# Design review: a minibinder for ribosomal protein uL13

The target was large ribosomal subunit protein uL13 from Clostridium novyi.

Target sequence: MKSYLAKENEVQRKWYVIDVEGKPLGRAASQVATILRGKNKPTYTPNVDTGDYVIILNAEKVALTGKKLDQKMLRHHSLYPGGLKEISYKKALESKPEFVFQEAVRRMLPQGPLGRKMLKKLKVYRGSEHNQEAQKPEVLELRY

Starting binder sequence: DEEEEEILELILFEMEVILRILRYMIAEAESGGDYSEEEYEELKEEYREIMEEYREAMMRLMALRAARQ

A model of the two together, with the target as the first chain:
């Protein structure tokens, strides 16, 4: 056999808890998407959901990349692209922070039914508490 | 260089996310949600302005990618 082909009913899934306070949205979403897709696992199979469950804490406090761009763009005479998005993001994070993070992750998952199945394993919480204690989730620190 | 390209990709990603969220909020306002007339007009203007910035940033990214080939 050149590769392992996982069957969905044989997949063992873990639960992870990730605190995203102060983390750049795109980088956090990318790492979360990798876990949801199962690409970090040796049993990864492209047309089967082999991923794990992810719990996100403090979604309302996720950061944006725009501050780093200000430092890099100073020498180009260009207006800061996306300055208006910071205002819009502030409003969105105050009202629907779970949706913001969920949408960021969704954009990094496959289109169609497989991606929707992967997204269902994501549980986003605006604050620091979740209600998945029965799953005995493992704390995971995002990498920078 | 590659770092400028990477930063633009991150900014474009963030713009894509917020544009989708604005579309959702605009749809809410149009279906009778709790939005004042002023809030609704502000949402539409925000969407239009960010879409213009998105187009400009995307063109800049495409130019950077072409220059690297």
């Amino acid at each position: 056999m050149k590769s392992y082909l996982a069957k969905e009913n044989e997949v063992q899934r873990k639960w992870y808890v990730i605190d995203v306070e102060g983390k750049p949205l795109g980088r956090a979403a990318s790492q979360v998407a990798t876990i949801l897709r199962g690409k970090n696992k040796p049993t990864y199979t492209p047309n089967v959901d082999t991923g794990d469950y992810v719990i996100i804490l403090n979604a309302e406090k996720v950061a944006l990349t725009g501050k780093k761009l200000d430092q890099k763009m100073l020498r180009h005479h260009s207006l800061y692209p996306g300055g208006l998005k910071e205002i819009s993001y502030k409003k969105a994070l105050e009202s629907k922070p779970e949706f913001v993070f969920q949408e960021a992750v969704r954009r990094m998952l496959p289109q169609g039914p497989l991606g929707r199945k992967m997204l269902k394993k994501l549980k986003v919480y605006r604050g620091s508490e979740h209600n998945q204690e029965a799953q005995k989730p493992e704390v995971l620190e995002l990498r920078y | 260089d590659e770092e400028e390209e990477e930063i633009l990709e991150l900014i474009l990603f963030e713009m894509e996310v917020i544009l989708r969220i604005l579309r959702y909020m605009i749809a809410e306002a149009e279906s009778g949600g709790d939005y004042s007339e002023e809030e609704y007009e502000e949402l539409k203007e925000e969407y239009r302005e960010i879409m213009e910035e998105y187009r400009e940033a995307m063109m800049r990214l495409m130019a950077l990618r072409a220059a690297r080939q």

Nothing was measured in the lab, so every structure and outcome here is a computed prediction.

## Round 1: I11E

The first swap put glutamate at I11, a residue in binder helix 1 that lay against target L69 and K85. For binding to the target, I11E was predicted to be harmful, and the starting design remained the parent.

The variant could not be placed reliably on the target. Glutamate may have given up the nonpolar contact with L69 without positioning its charge to pair with K85.

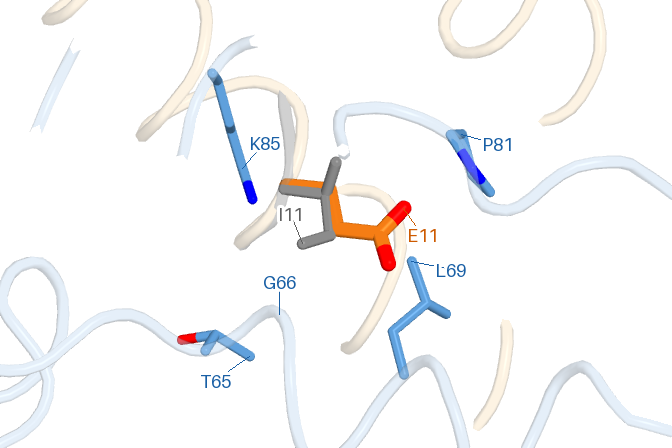
I11E laid onto the parent's pose near target L69 and K85, with the old side chain gray, the new one orange and target residues blue. Dashes in these pictures mark polar contacts in a single prediction; the discussion ignores those that don't recur across predictions.

## Round 2: E6F and E46Q

Binder E6, in helix 1, had no steady partner, while E46, in helix 2, hydrogen-bonded to target S88 and formed a salt bridge with K91. With the parent as the baseline, E6F and E46Q lowered predicted affinity and were dropped.

No dependable pose emerged. Losing the charge pair with K91 and exposing a phenylalanine were both possible costs, but their effects could not be separated.

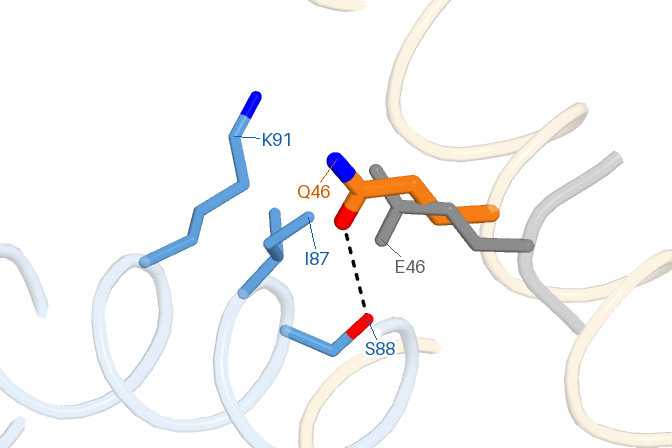
E46Q beside target I87, S88 and K91.

## Round 3: I21T and E56M

Binder I21, in helix 1, rested on target F99 and V100; E56, in helix 2, made no lasting contact. With I21T and E56M, predicted binding came out far stronger than for the parent, and both swaps were carried forward.

T21 kept the old partners and added target A92 and K96, while M56 reached target Y80. Binder V17, I18 and M25 gained contacts with target V100, A92 and S95, respectively, although binder E14 lost its links to target K85 and Y89. The smaller threonine may have let helix 1 settle closer, but the gain belonged to the pair of swaps.

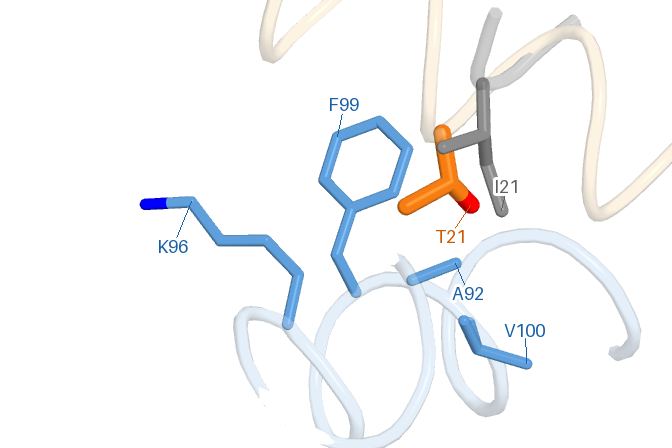
I21T among target A92, K96, F99 and V100.

## Round 4: T21N

Asparagine replaced the new T21, which sat among target A92, K96, F99 and V100. Once the binder acquired T21N, the complex was expected to be much less stable, so threonine stayed.

The variant had no trustworthy pose. Threonine and isoleucine both branch at the beta carbon and offer a methyl group. Asparagine does neither, and its amide was probably a poor match for this largely nonpolar site.

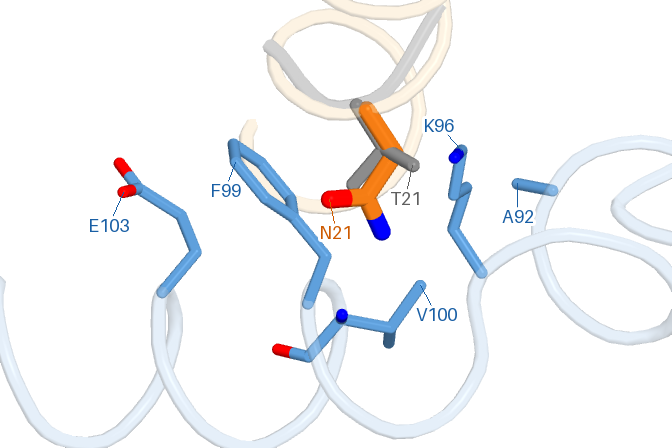
T21N laid onto the parent's pose, with target A92, K96, F99 and V100.

## Round 5: I11D, E39D and E53Y

In the parent, I11 touched target L69. On binder helix 2, E39 had no regular partner, and E53 lay against target K85 and hydrogen-bonded to its backbone. The computed verdict on I11D, E39D and E53Y was an improved binder, which became the parent.

D11 still touched L69, and added a salt bridge to K85 plus packing and a hydrogen bond with target Y80. Y53 lay against target Y80 and P81, D39 remained free, and binder V17 picked up target L25. Aspartate's shorter reach may have placed the charge better than glutamate's did in round 1, though the tyrosine ring could also have supplied the gain.

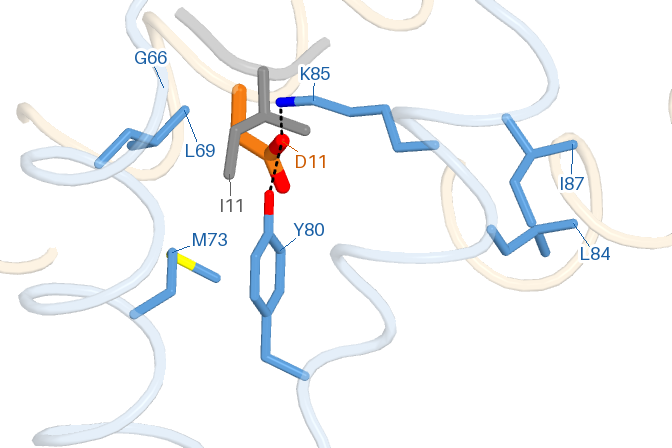
I11D with target L69, M73, Y80 and K85.

## Round 6: T21W

Tryptophan was tried at binder T21, still surrounded by target A92, K96, F99 and V100. For modelled binding, T21W was very harmful, and it was discarded.

W21 touched target K91, A92 and F99 but no longer K96 or V100. Binder M25 also lost its packing against target S95, as did binder E46 against K91. The indole was probably too bulky for the site and pushed neighbouring contacts apart.

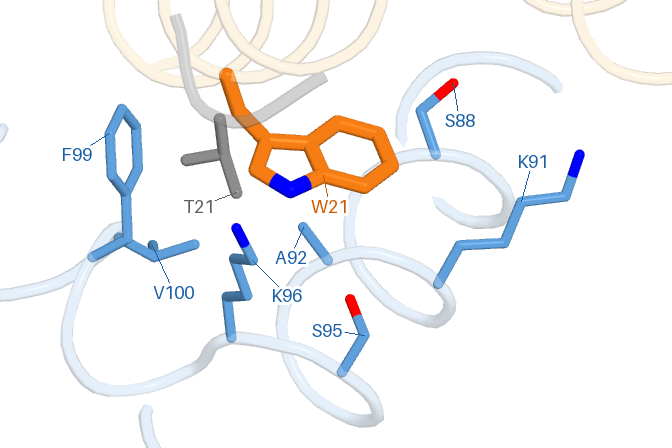
T21W amid target K91, A92, K96, F99 and V100.

## Round 7: D11I and Y53M

This round restored isoleucine at binder D11, which engaged target L69, Y80 and K85, and put methionine at Y53, which leaned on target Y80 and P81. Relative to the parent, the two swaps reduced predicted affinity, and neither was kept.

I11 touched target G66 and L69, without the hydrogen bond or salt bridge, and M53 lay against target L84 and I87. Both positions had let go of Y80, suggesting that the hold on this target loop mattered, though neither swap was tested alone.

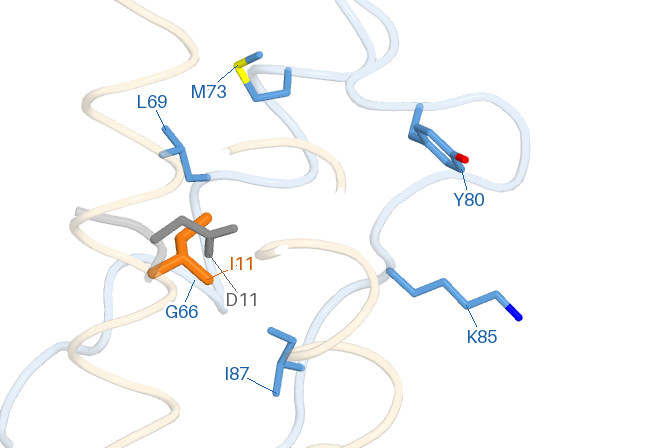
D11I near target G66, L69, Y80 and K85.

## Round 8: E14Y, E16R and E42D

Three binder glutamates changed together. In helix 1, E14 touched target L64, hydrogen-bonded to the side chain and backbone of T65 and paired with K85, while E16 paired with target R107. In helix 2, E42 paired with target K91. Carrying E14Y, E16R and E42D, the binder was predicted to bind much less readily, and the parent stood.

No reliable pose was found. Tyrosine removed a well-connected carboxylate, arginine put a positive charge where R107 had met a negative one, and aspartate shortened the reach toward K91. Any of these could have contributed.

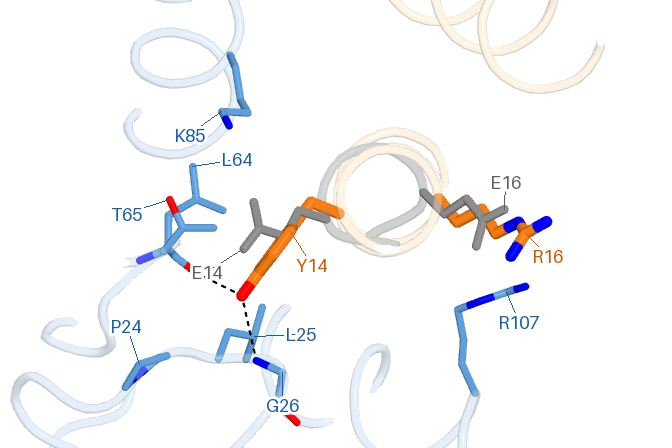
E14Y and E16R with target L64, T65, K85 and R107.

## Round 9: D1S, M25E and R60L

Binder M25, in helix 1, lay against target S95 and K96. D1, at the binder's N terminus, only grazed target H76, and R60, in helix 2, grazed target H77. With D1S, M25E and R60L, computed binding came out far weaker than for the parent, so all were dropped.

The binder took a different pose, with E25 forming a salt bridge to target R116 and neither S1 nor L60 holding a contact. Replacing methionine with a charge may have disfavored the original arrangement, although the other swaps could have played a part.

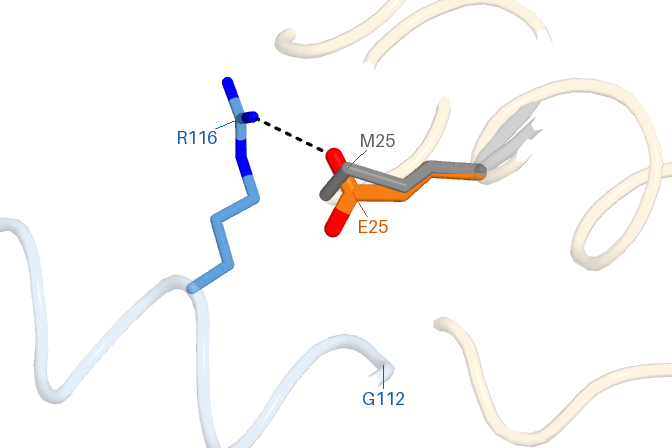
M25E near target G112 and R116, with the old binder laid onto the new pose.

## Round 10: L8V, R20Y and E46V

In binder helix 1, L8 brushed target M73, and R20 rested on target F99 and E103 close to the like charge of R106. Binder E46 packed and paired with target K91. With L8V, R20Y and E46V in place, the modelled complex was much less stable, and the parent was retained.

V8 skimmed target L69, Y20 kept F99 and E103, and V46 moved to target S88. Binder V17 lost target L25, and binder T21 lost target K96. Any relief of charge repulsion was apparently outweighed, perhaps because two valines, which are relatively poor helix formers, had entered the helices.

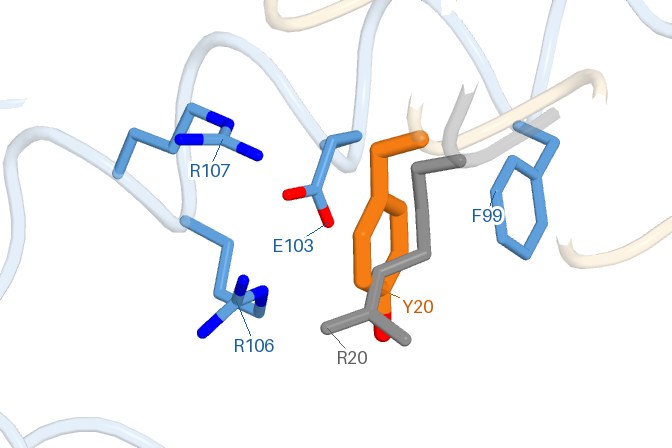
R20Y beside target F99, E103 and R106.

## Round 11: E4L

Near the start of binder helix 1, E4 lay against target H76 and hydrogen-bonded to H77. The predicted verdict on E4L was an impaired binder, and glutamate stayed.

L4 made only glancing contact with target M73 and H76. Gains elsewhere, between binder E3, D11 and I50 and target K72, Y89 and K85, respectively, did not compensate. The histidines probably suited a polar partner able to accept a hydrogen bond.

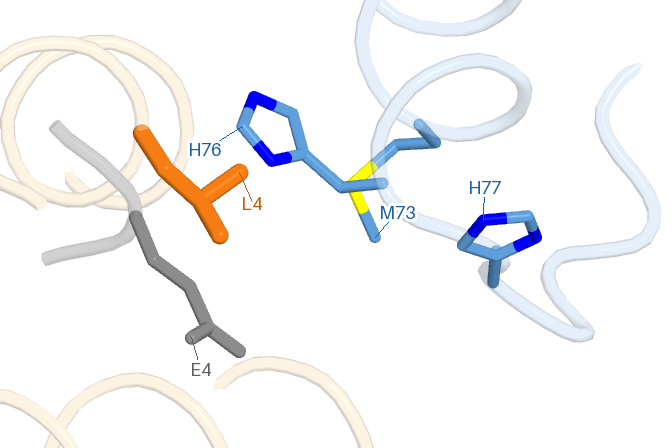
E4L next to target M73, H76 and H77.

## Round 12: F13S

Binder F13, midway along helix 1, nestled among target G26, A104, R107 and M108. F13S was highly detrimental to predicted binding and was not kept.

S13 hydrogen-bonded to R107 but lost all of the ring's packing. Binder E14 also lost its bond to the backbone of target T65, and binder V17 lost target L25. The ring likely filled a hydrophobic pocket and steadied the neighbouring stretch of interface.

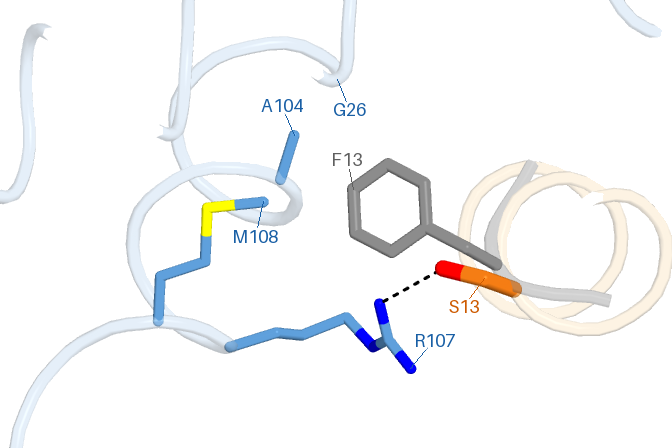
F13S among target G26, A104, R107 and M108.

## Round 13: R20W and E49M

Binder R20 lay across target F99 and E103, while E49, in helix 2, scarcely reached target L84. Against the parent, R20W with E49M sharply lowered computed affinity, and both were set aside.

M49 packed against L84, but the pose shifted and W20 only brushed target F99, E103 and R107. A rigid ring may have fitted less well than a flexible arginine. That would agree with round 10, though neither round isolated position 20.

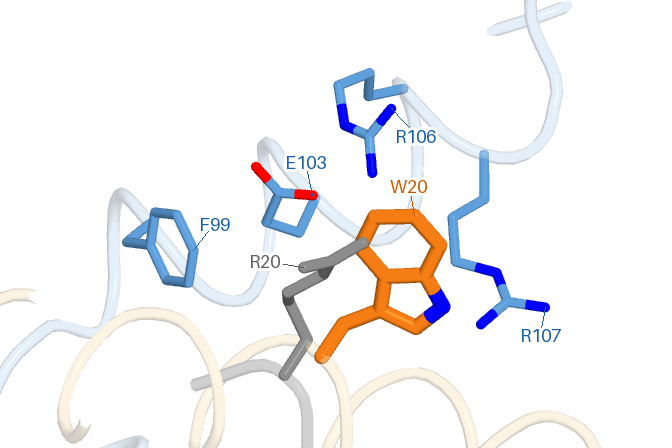
R20W with target F99, E103, R106 and R107.

## Round 14: I7E, D11L and R20N

All three swaps fell in binder helix 1. I7 touched target L69, K72, M73 and H76; D11 engaged target L69, Y80 and K85; and R20 rested on target F99 and E103. Bearing I7E, D11L and R20N, the binder was expected to bind less readily, so the parent continued unchanged.

E7 kept only L69, L11 met target G66 and L69 without polar bonds, and N20 hydrogen-bonded to E103. Binder D39 gained a salt bridge to target K91, and binder M56 touched Y80. Thinner packing at position 7 and the lost bonds at 11 were plausible costs.

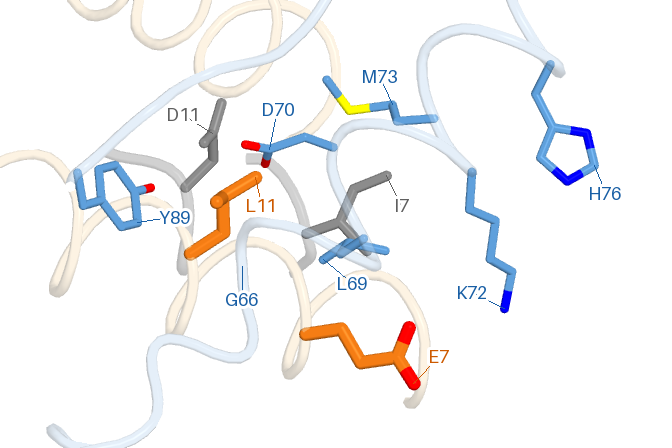
D11L and I7E near target G66, L69, K72, M73 and H76.

## Round 15: L10Y, I18L and E46Q

In binder helix 1, L10 sat against target T65 and L69, and I18 against target S88 and Y89. Binder E46 held its salt bridge to target K91. With L10Y, I18L and E46Q, predicted binding came out about equal to that of the parent, which was retained.

Y10 and L18 kept the same partners, while Q46 lightly touched target I87, S88 and K91. Binder E14 gained contact with Y89, but binder V17 and T21 lost target L25 and K96, respectively. Positions 10 and 18 seemed tolerant and the salt bridge at 46 dispensable, unless opposing effects cancelled.

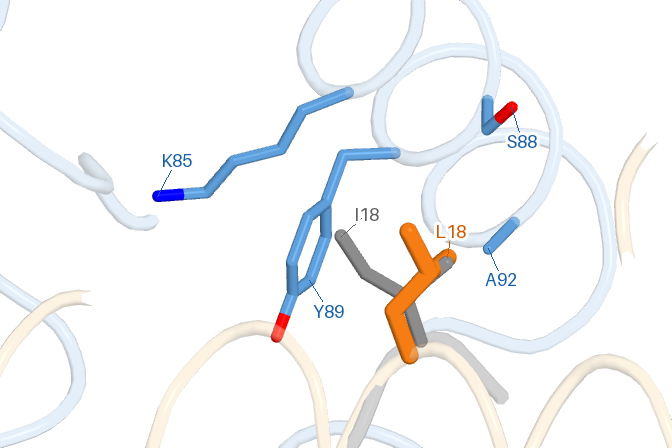
I18L beside target S88 and Y89.

## Round 16: F13Y

This swap added a hydroxyl to binder F13, whose ring met target G26, A104, R107 and M108. Once the binder acquired F13Y, the complex was predicted to be far less stable, and phenylalanine stayed.

The variant could not be positioned with confidence. Together with round 12, this suggested a snug pocket that needed a ring's bulk but lacked the room or a bonding partner for a hydroxyl at its tip.

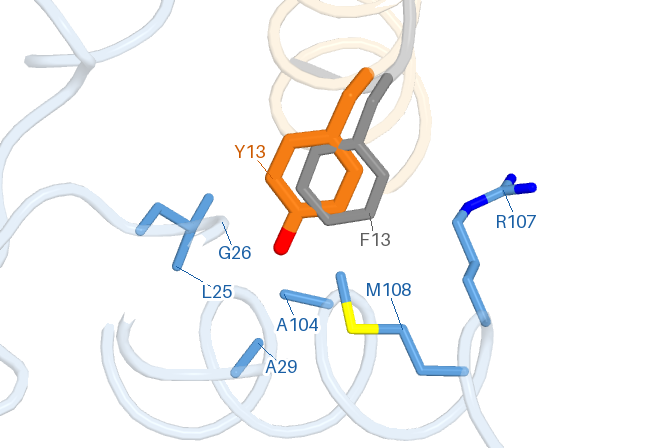
F13Y laid onto the parent's pose, among target G26, A104, R107 and M108.

## Round 17: E46L

Binder E46, which packed against target K91 and formed a salt bridge with it, was changed on its own. The computed verdict on E46L was an improved binder, and the swap was carried forward.

L46 kept the packing against K91, and binder D39 gained a salt bridge to that lysine. Binder L8 and E49 also settled against target H77 and L84, respectively. Leucine, which favors helices more than valine and is less polar than glutamine, probably suited the lysine's hydrocarbon stem while nearby acids met its charge.

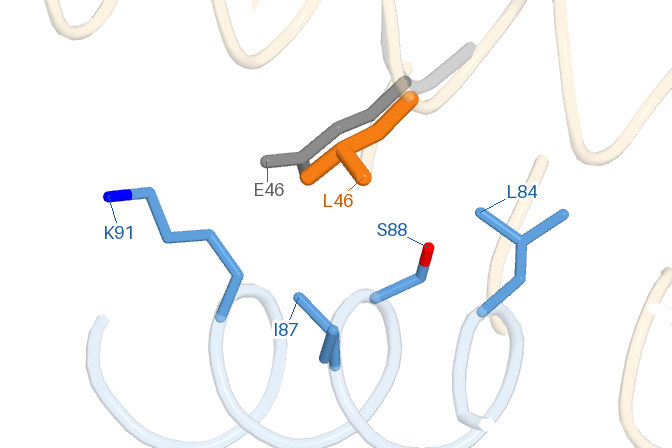
E46L with target L84, I87, S88 and K91.

## Round 18: M59R and R60M

Binder M59 and R60, late in helix 2, had no steady target contacts in the parent. For predicted binding, M59R with R60M was inconsequential, and the pair was not adopted.

R59 stayed free and M60 reached target H77. That contact lay at the edge of the interface and probably added little.

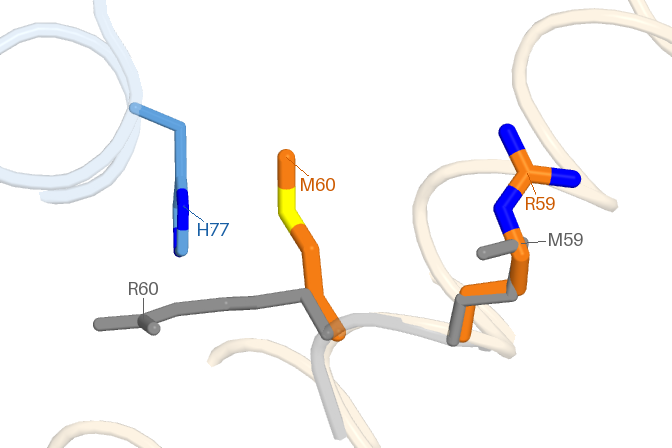
R60M and M59R with target H77.

## The best design

The best design came from round 17 and carried I11D, I21T, E39D, E46L, E53Y and E56M. It was predicted to bind far better than the starting design, with a confidently modelled interface.

Final binder sequence: DEEEEEILELDLFEMEVILRTLRYMIAEAESGGDYSEEDYEELKELYREIMEYYRMAMMRLMALRAARQ

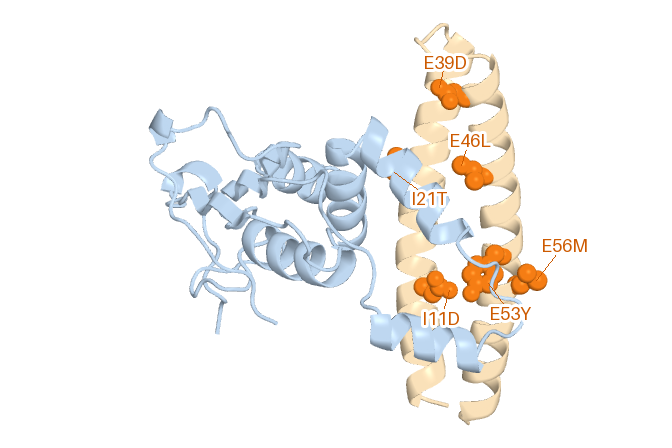
The whole final complex, with the target pale blue, the binder pale orange and side chains that differ from the start as orange spheres.

## What this target wants from a binder

The predictions favored an interface carried mainly by binder helix 1. The clearest preferences were phenylalanine at 13, against target G26, A104, R107 and M108, and a small, branched threonine at 21, against target A92, K96, F99 and V100. Nonpolar side chains at binder positions 7, 10, 17, 18 and 25 supplied further packing.

Around that core, the favored design met the target's basic residues with acids: binder E3 with K72, D11 and E14 with K85, E16 with R107, E28 with K96, and D39 and E42 with K91. None of these pairs was tested in isolation. On binder helix 2, the predictions favored leucine at 46 against target K91 and, less certainly, tyrosine at 53 against target Y80 and P81.

Single swaps in the binder argued against serine or tyrosine at 13, asparagine or tryptophan at 21, glutamate at 11 and leucine at 4. More tentatively, because the swaps came in groups, the predictions favored keeping the acids at 14 and 16, and avoiding aromatic rings at 20 and negative charges at 7 and 25.